# Fitting a minibinder to a Nonomuraea thioesterase

The site on this thioesterase from Nonomuraea cavernae posed a problem of mixed chemistry. Its helices set carboxylates beside nonpolar side chains, while a neighbouring strand offered backbone hydrogen bonds. A binder had to cover the greasy surface without stranding polar groups away from water.

Target sequence: MVRFADIDSLGHVNNVRFFDYLEDARLGMLHIDPYKAGDAPFKSLVVARHEIDYRRPLGFRAEPVLVETWVTELRPVRFTLQYEIRDEDEVFVTATSVIVAYDVERAAPRRLTDDEVAYLRRFQAAG

Starting binder, 65 residues: GFEGFQMSPLLRAFLDERGVDLKTVSEKEFYSLLEQYKASMGMERLSDDEKPHPYRANYRVYLNQ

Predicted structure:
């Protein structure tokens, strides 16, 4: 298996690598974690757009960083995830993903199910 | 099947190396492979007790991989 280096020629985490961290957080939140908890897994979803802001450089380090993600907008056929990649003191990256519920056979957006909506609401900030 | 599942080139390569047929792979096997992929990427879920904001999903990333 060939792995891309995480660190670029300036000694910082490669910008492309951050999208892999965002994907891994989505795999956990939307698919793996609910499956392991016995919840219904999500039907087909498509990421329609990413936005990413590189706030501070993240250099190589022994200590792990955190990827945090939560729901900032929830609409009948789509939702938005916000992310922070951070440690206890600093936010290195902020990002958003617009995710559309999708019907593969119709090749079109579909409504989120009631169960999908209920699951996503667990990740919205309280009021 | 899982042929409509959107994935990065790294995840796709991970599955291809293991000979996975997205049309026929079982749900149990597919989610087990996703978990193996996350572990190979150096990510782990934080417990609810460790989370600074309980509504946020939280994962540690080890950069030395």
């Amino acid at each position: 298996m060939v792995r891309f280096a995480d660190i670029d020629s300036l000694g910082h985490v490669n910008n492309v690598r951050f999208f892999d961290y965002l994907e891994d957080a989505r795999l956990g939140m939307l698919h793996i974690d609910p499956y392991k908890a016995g919840d219904a897994p999500f039907k087909s979803l498509v990421v329609a757009r990413h936005e990413i802001d590189y706030r501070r450089p993240l250099g190589f380090r022994a200590e792990p960083v955190l990827v945090e993600t939560w729901v900032t907008e929830l609409r009948p056929v789509r939702f938005t995830l916000q992310y922070e990649i951070r440690d206890e003191d600093e936010v290195f990256v902020t990002a958003t993903s617009v995710i559309v519920a999708y019907d593969v056979e119709r090749a079109a957006p579909r409504r989120l199910t009631d169960d999908e909506v209920a699951y996503l609401r667990r990740f919205q900030a309280a009021g | 099947g899982f042929e409509g599942f959107q994935m990065s080139p790294l995840l796709r390569a991970f599955l291809d190396e293991r000979g996975v047929d997205l049309k026929t792979v079982s749900e149990k096997e597919f989610y087990s492979l996703l978990e193996q992929y996350k572990a190979s990427m150096g990510m782990e879920r934080l417990s609810d007790d460790e989370k600074p904001h309980p509504y946020r999903a939280n994962y540690r990333v080890y950069l030395n991989q």

All structures and binding effects here were computed, and experiments might show otherwise. Each trial mutated the incumbent, the best binder up to that point.

## Trial 1: Tyr37Arg/Arg60Tyr/Val61Leu/Leu63Ala

Tyr37Arg/Arg60Tyr/Val61Leu/Leu63Ala left the predicted hold on the target looser than the incumbent's. Binder position 37, in the second helix, traded packing on target Leu27 for salt bridges to Glu23 and Asp24. In the second strand, Tyr60 still lay against target Pro64, and Leu61 added contact with target Val65 and Val67. Loop residue 63, however, gave up a largely nonpolar patch including target Tyr21, Leu58 and Val65. That loss was a plausible cause, although no mutation was isolated.

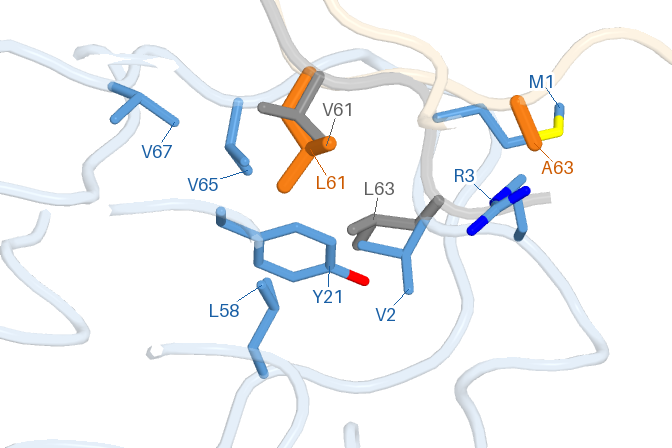
Val61Leu and Leu63Ala near target Tyr21, Leu58, Val65 and Val67, with old side chains gray, new ones orange and target residues blue. Throughout, dashed lines are the polar contacts of just the one model drawn; the text counts only contacts that most of the models share.

## Trial 2: Ser8Ile

Ser8Ile gave a worse binder in the model. The loop serine had hydrogen-bonded to target Glu23 through both side chain and backbone, whereas isoleucine merely rested against it. A branched hydrocarbon was probably a poor neighbour for that carboxylate.

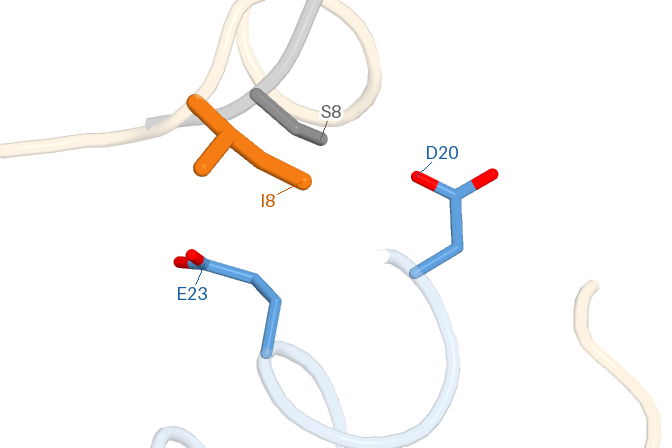
Ser8Ile beside target Asp20 and Glu23.

## Trial 3: Asn58Thr

The Asn58Thr variant was predicted to be a better binder than the incumbent, and replaced it. Asparagine, in the second strand, had only touched target Glu68. Threonine hydrogen-bonded to it and also packed against target Leu66. Its hydroxyl and methyl groups apparently suited this mixed surface, and its beta branching may have favored the strand conformation.

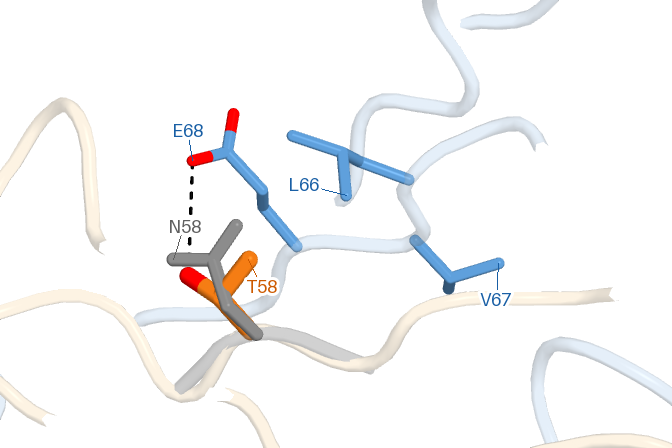
Asn58Thr with target Leu66, Val67 and Glu68.

## Trial 4: Lys38Phe

With Lys38Phe, predicted binding went up, and the mutation was carried forward. The lysine, in the second helix, had hydrogen-bonded to the backbone of target Asp24 and lain across Gly28 and Ile32. Phenylalanine packed against those same residues, probably covering the helix face without the cost of partly burying a charge. Binder Tyr37 gained a hydrogen bond to target Asp24, while binder Ser8 lost its bonds to target Glu23, which were evidently dispensable here.

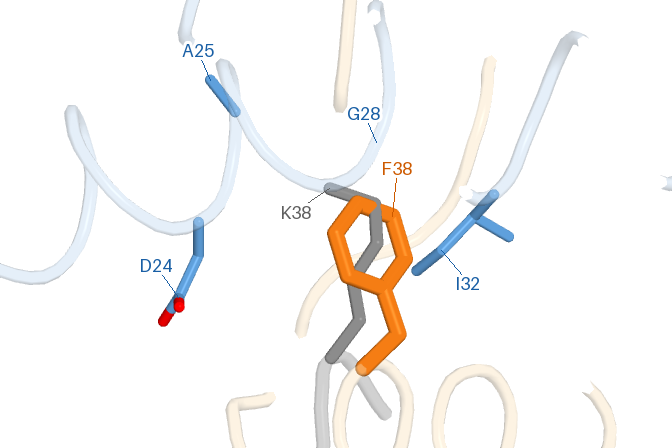
Lys38Phe against target Asp24, Gly28 and Ile32.

## Trial 5: Lys28Glu

Lys28Glu left the modelled hold about as it was, and the incumbent stayed. Both side chains only grazed target Tyr35 from the second helix, so the charge reversal probably lay too far out to matter.

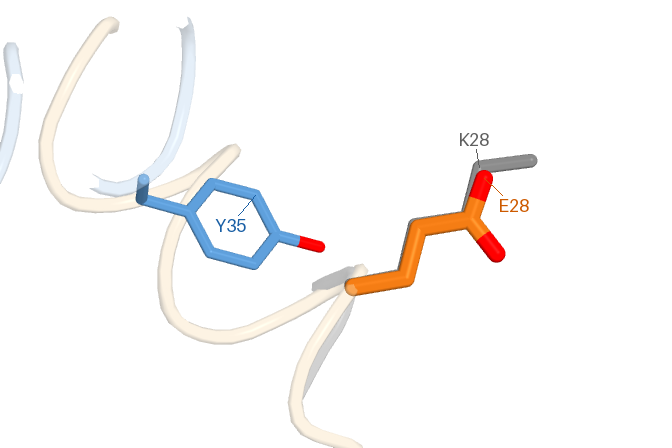
Lys28Glu near target Tyr35.

## Trial 6: Leu10Phe/Tyr55Lys/Arg56Ile/Gln65Phe

Leu10Phe/Tyr55Lys/Arg56Ile/Gln65Phe brought no real change in predicted binding and was not kept. In the first helix, Phe10 reached beyond target Asp20 to Arg3 and Arg17. In the loop before the second strand, Lys55 retained only target Phe123 from the tyrosine's broad footprint, and Ile56 forfeited salt bridges to target Glu68 and Glu84. Terminal Phe65, replacing a glutamine that brushed target Met1, found no lasting partner. Either gains offset losses or these contacts mattered little.

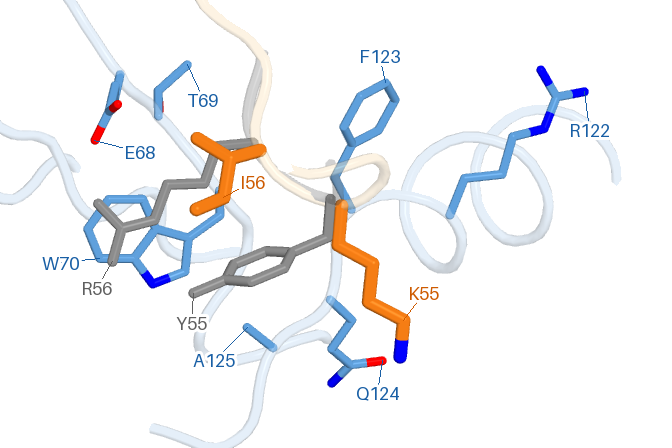
Tyr55Lys and Arg56Ile near target Glu68, Trp70 and Phe123.

## Trial 7: Tyr55Met

The Tyr55Met variant was computed to bind about as well as the incumbent, which remained. The loop tyrosine had covered target Trp70, Phe123, Gln124 and Ala125, which methionine only skimmed. Extensive as it looked, that aromatic packing seemed to contribute little.

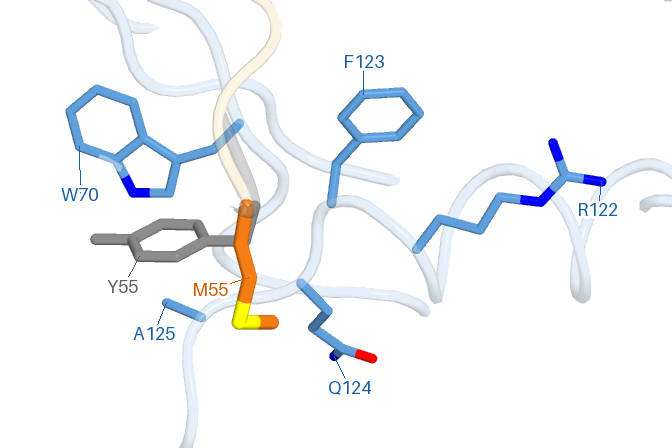
Tyr55Met beside target Trp70 and Arg122 through Ala125.

## Trial 8: Tyr62His

With Tyr62His, predicted binding stayed put, and tyrosine was retained. Just past the second strand, either ring lay against target Pro64, suggesting that the smaller one supplied all the surface this contact needed.

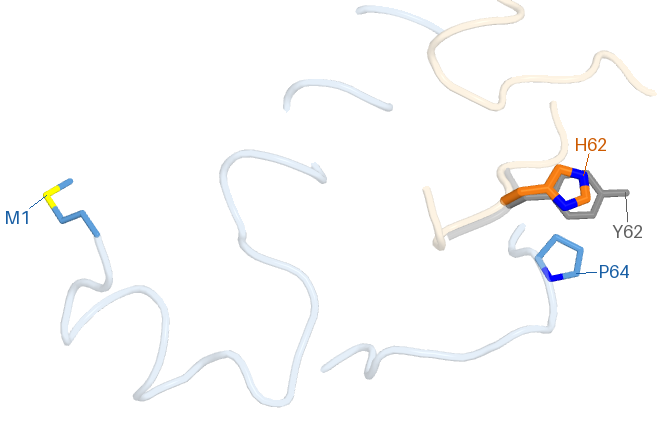
Tyr62His near target Met1 and Pro64.

## Trial 9: Ala57Tyr

Ala57Tyr loosened the predicted hold relative to the incumbent. Alanine, in the second strand, had nestled against target Met29 and Phe123 while pairing its backbone with target Thr69. Tyrosine preserved these interactions and extended to target Gly28 and Asp33, but binder Phe38, Met41 and Met43 lost contacts with that same target helix. The large ring may have wedged its neighbours away.

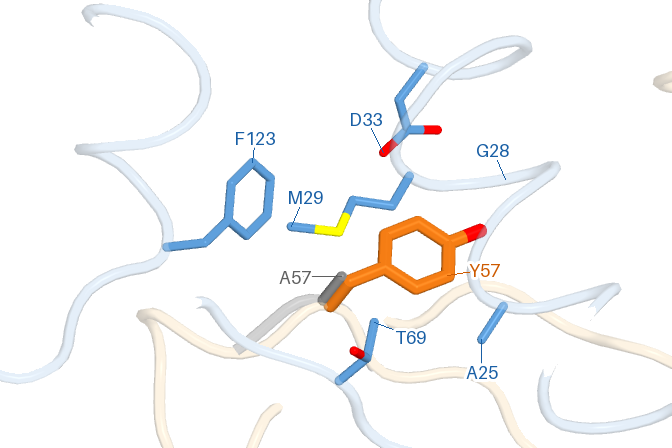
Ala57Tyr among target Gly28, Met29, Asp33, Thr69 and Phe123.

## Trial 10: Glu27Met

Glu27Met made no appreciable difference to modelled binding and was set aside. Both residues leaned on target Tyr35 from the second helix, a contact that seemed indifferent to the loss of charge.

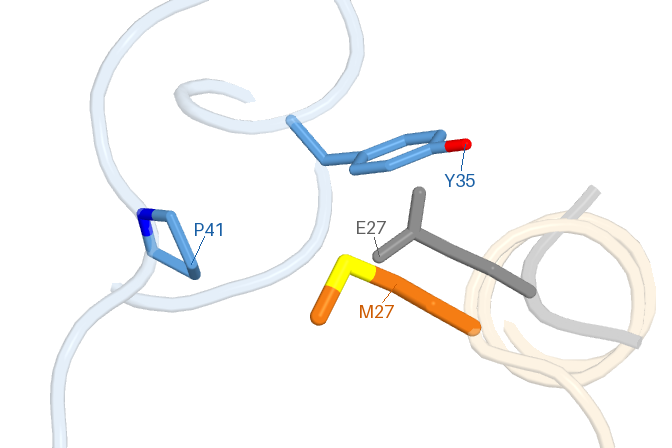
Glu27Met near target Tyr35 and Pro41.

## Trial 11: His53Phe

The His53Phe variant was predicted to be about as good a binder as the incumbent, and histidine stayed. Neither ring at this loop position did more than brush target Glu68, so the added hydrophobicity presumably had nothing to act on.

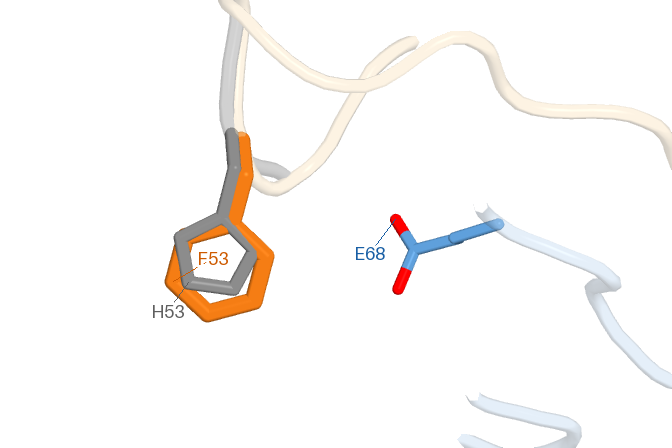
His53Phe near target Glu68.

## Trial 12: Tyr59His

With Tyr59His, computed binding held steady, so the incumbent stood. In the second strand, histidine preserved the backbone pairing with target Val67, the packing on Ala25 and Gly28, and a hydrogen bond to Asp33. It lost the tyrosine's bond to the backbone of target Met29, but a smaller polar ring apparently sufficed.

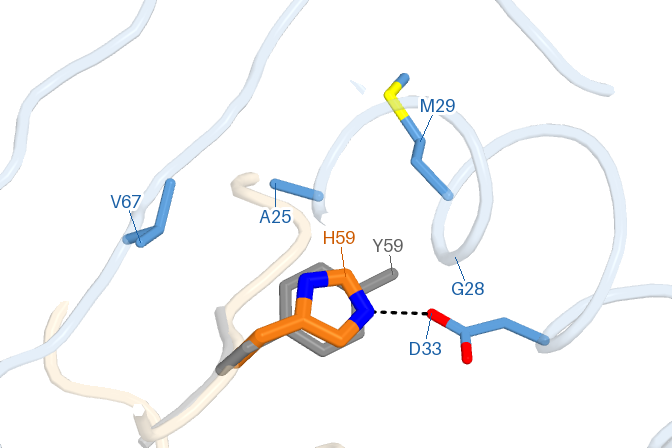
Tyr59His among target Ala25, Gly28, Met29, Asp33 and Val67.

## Trial 13: Phe5Ile/Leu10Ala/Glu35Asp/Ala57Val

Phe5Ile/Leu10Ala/Glu35Asp/Ala57Val tightened the predicted hold, and this variant became the incumbent. Loop residue Ile5 kept target His31 but released Leu27. In the first helix, Ala10 added a backbone hydrogen bond to target Asp20, while nearby binder Ser8 bonded to target Asp24 and binder Pro9 met target Phe19. In the second helix, Asp35 maintained the salt bridge to target Lys36 but no longer touched Ile32.

Val57 added packing on target Thr69, perhaps filling space that tyrosine had overfilled. A closer seating of the first helix could equally have explained the gain, and no single mutation could be credited.

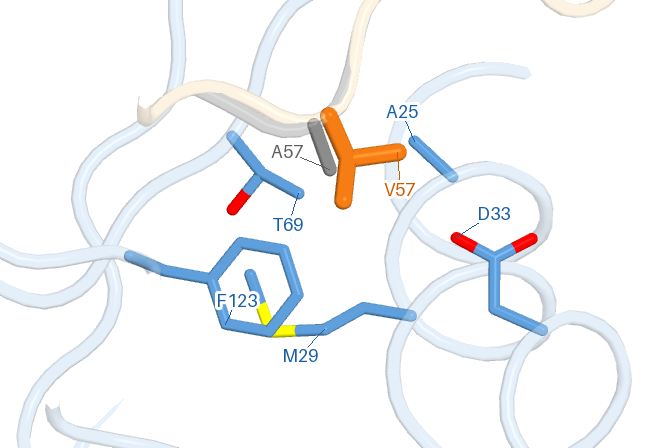
Ala57Val among target Met29, Thr69 and Phe123.

## Trial 14: Ile5Leu/Glu27Asn/Arg56Asn/Tyr59Trp

Ile5Leu/Glu27Asn/Arg56Asn/Tyr59Trp gave a far worse binder in the prediction. Leu5 regained target Leu27, and Asn27 stayed on target Tyr35. Asn56 exchanged the arginine's salt bridges for a hydrogen bond to target Glu68, though those bridges had been lost in trial 6 without net harm. Trp59 kept the tyrosine's contacts with target Ala25 and Val67, but binder Val57 slipped off target Thr69. Crowding by the indole was possible, yet the contacts did not explain so large a drop.

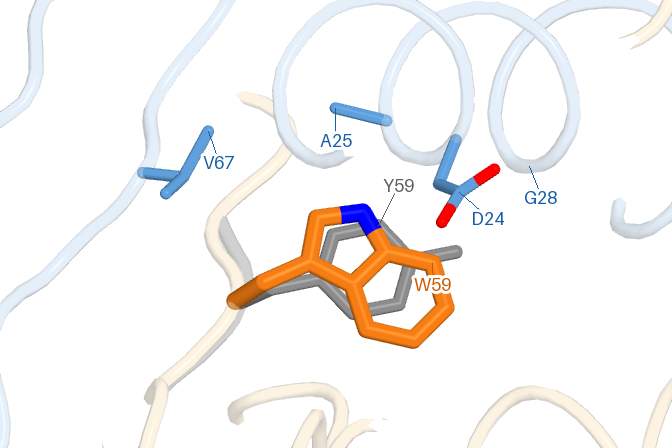
Tyr59Trp near target Asp24, Ala25, Gly28 and Val67.

## Trial 15: Val61Tyr

The Val61Tyr variant was predicted to be a far worse binder than the incumbent. Valine, in the second strand, had fitted against target Tyr21 and Val67. Tyrosine kept Tyr21 and the backbone pairing with target Val65, but its packing shifted from Val67 to Val65. Binder Pro9 also left target Phe19, and Ala10 lost its hydrogen bond to target Asp20. The ring was probably too bulky, disturbing the fit well beyond its own position.

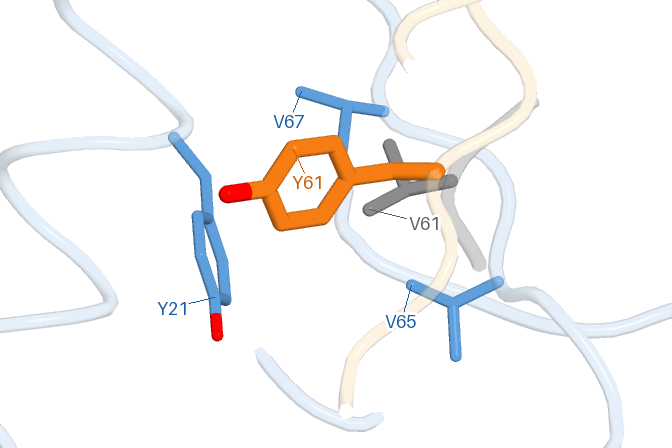
Val61Tyr against target Tyr21, Val65 and Val67.

## Trial 16: Pro9Ala

With Pro9Ala, predicted binding barely moved, and proline was kept. Early in the first helix, packing on target Phe19 gave way to a backbone hydrogen bond to target Asp20. Alanine has the amide hydrogen that proline lacks, and the exchange appeared roughly even.

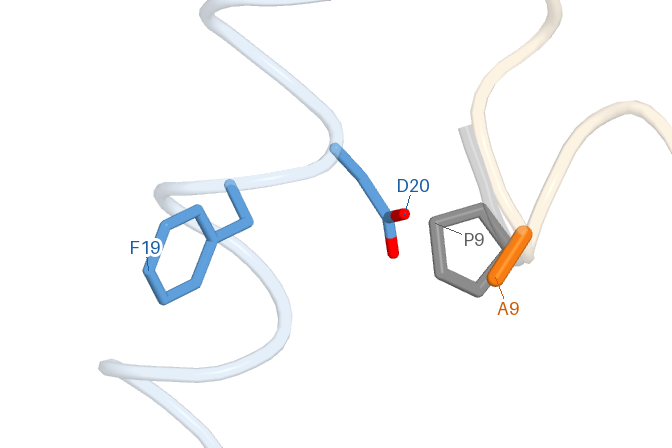
Pro9Ala beside target Phe19 and Asp20.

## Trial 17: Ala10Arg/Glu27Leu/Arg45Asn/Leu63Met

Ala10Arg/Glu27Leu/Arg45Asn/Leu63Met left the modelled hold far looser. Arg10 formed a salt bridge to target Asp20 in place of the backbone hydrogen bond, and binder Ser8 and Pro9 lost contacts nearby. Leu27 remained on target Tyr35, while Asn45, in the first strand, reduced a salt bridge with target Asp33 to a hydrogen bond. Met63 abandoned target Tyr21, Leu58 and Val65 for Phe60. Several regions suffered together, so the cause remained unresolved.

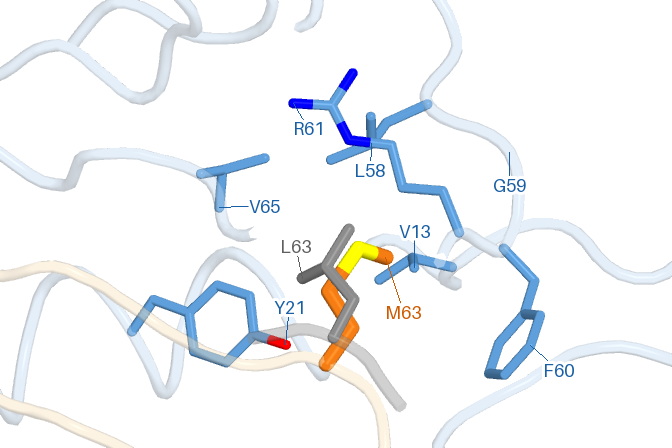
Leu63Met near target Tyr21, Leu58, Phe60 and Val65.

## Trial 18: Leu11Phe/Glu27Lys/Phe38Lys/Leu63Phe

Leu11Phe/Glu27Lys/Phe38Lys/Leu63Phe produced a much worse predicted binder. Phe11, in the first helix, lost even the leucine's faint touch on target Asp24 and Leu27, while Lys27 stayed against target Tyr35. Lys38 restored its hydrogen bond to the backbone of target Asp24 but left Leu27. Phe63 spread onto target Val13, Phe60 and Arg61, without rescuing the variant. Reversing the favorable mutation of trial 4 probably contributed, although its share was unknown.

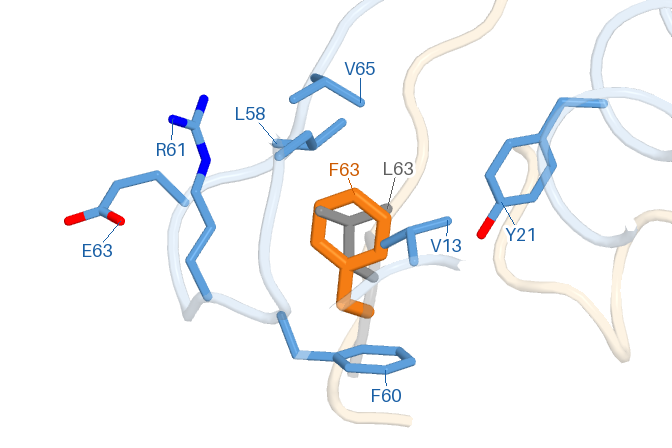
Leu63Phe among target Val13, Tyr21, Leu58, Phe60, Arg61 and Val65.

## The resulting design

The best design was that of trial 13, carrying Phe5Ile/Leu10Ala/Glu35Asp/Lys38Phe/Ala57Val/Asn58Thr. It was predicted to bind far better than the starting design, with a confidently modelled interface.

Final sequence: GFEGIQMSPALRAFLDERGVDLKTVSEKEFYSLLDQYFASMGMERLSDDEKPHPYRVTYRVYLNQ

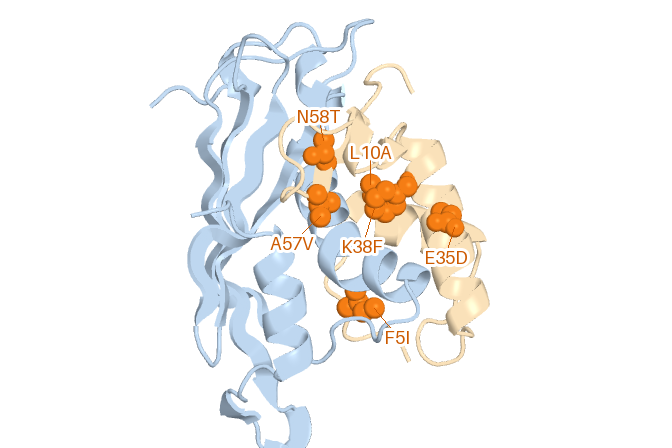
The final complex, with the target pale blue, the binder pale orange and side chains that differ from the start shown as orange spheres.

## What this target wants from a binder

The predictions favored a binder strand whose residues 57, 59 and 61 paired backbones with target Thr69, Val67 and Val65. Along it, they favored a small nonpolar residue at 57, threonine at 58 to serve both target Leu66 and Glu68, tyrosine or histidine at 59, and compact valine at 61. Leucine at 63 was the safest choice, although its alternatives were tried only alongside other mutations.

Against the target's helices, the predictions favored phenylalanine over lysine at binder position 38, covering target Asp24, Leu27 and Ile32. Near the acidic target residues Asp20, Glu23 and Asp24, they preferred serine to isoleucine at 8 and, less certainly, alanine at 10. Single substitutions at binder positions 9, 27, 28, 53, 55 and 62 changed little.

The clearest things to avoid were tyrosine at 57 or 61 and isoleucine at 8, with tryptophan at 59 also suspect. Added salt bridges or broader contact did not ensure better predicted binding, which seemed to depend on side chains that fitted their space without displacing the rest of the interface.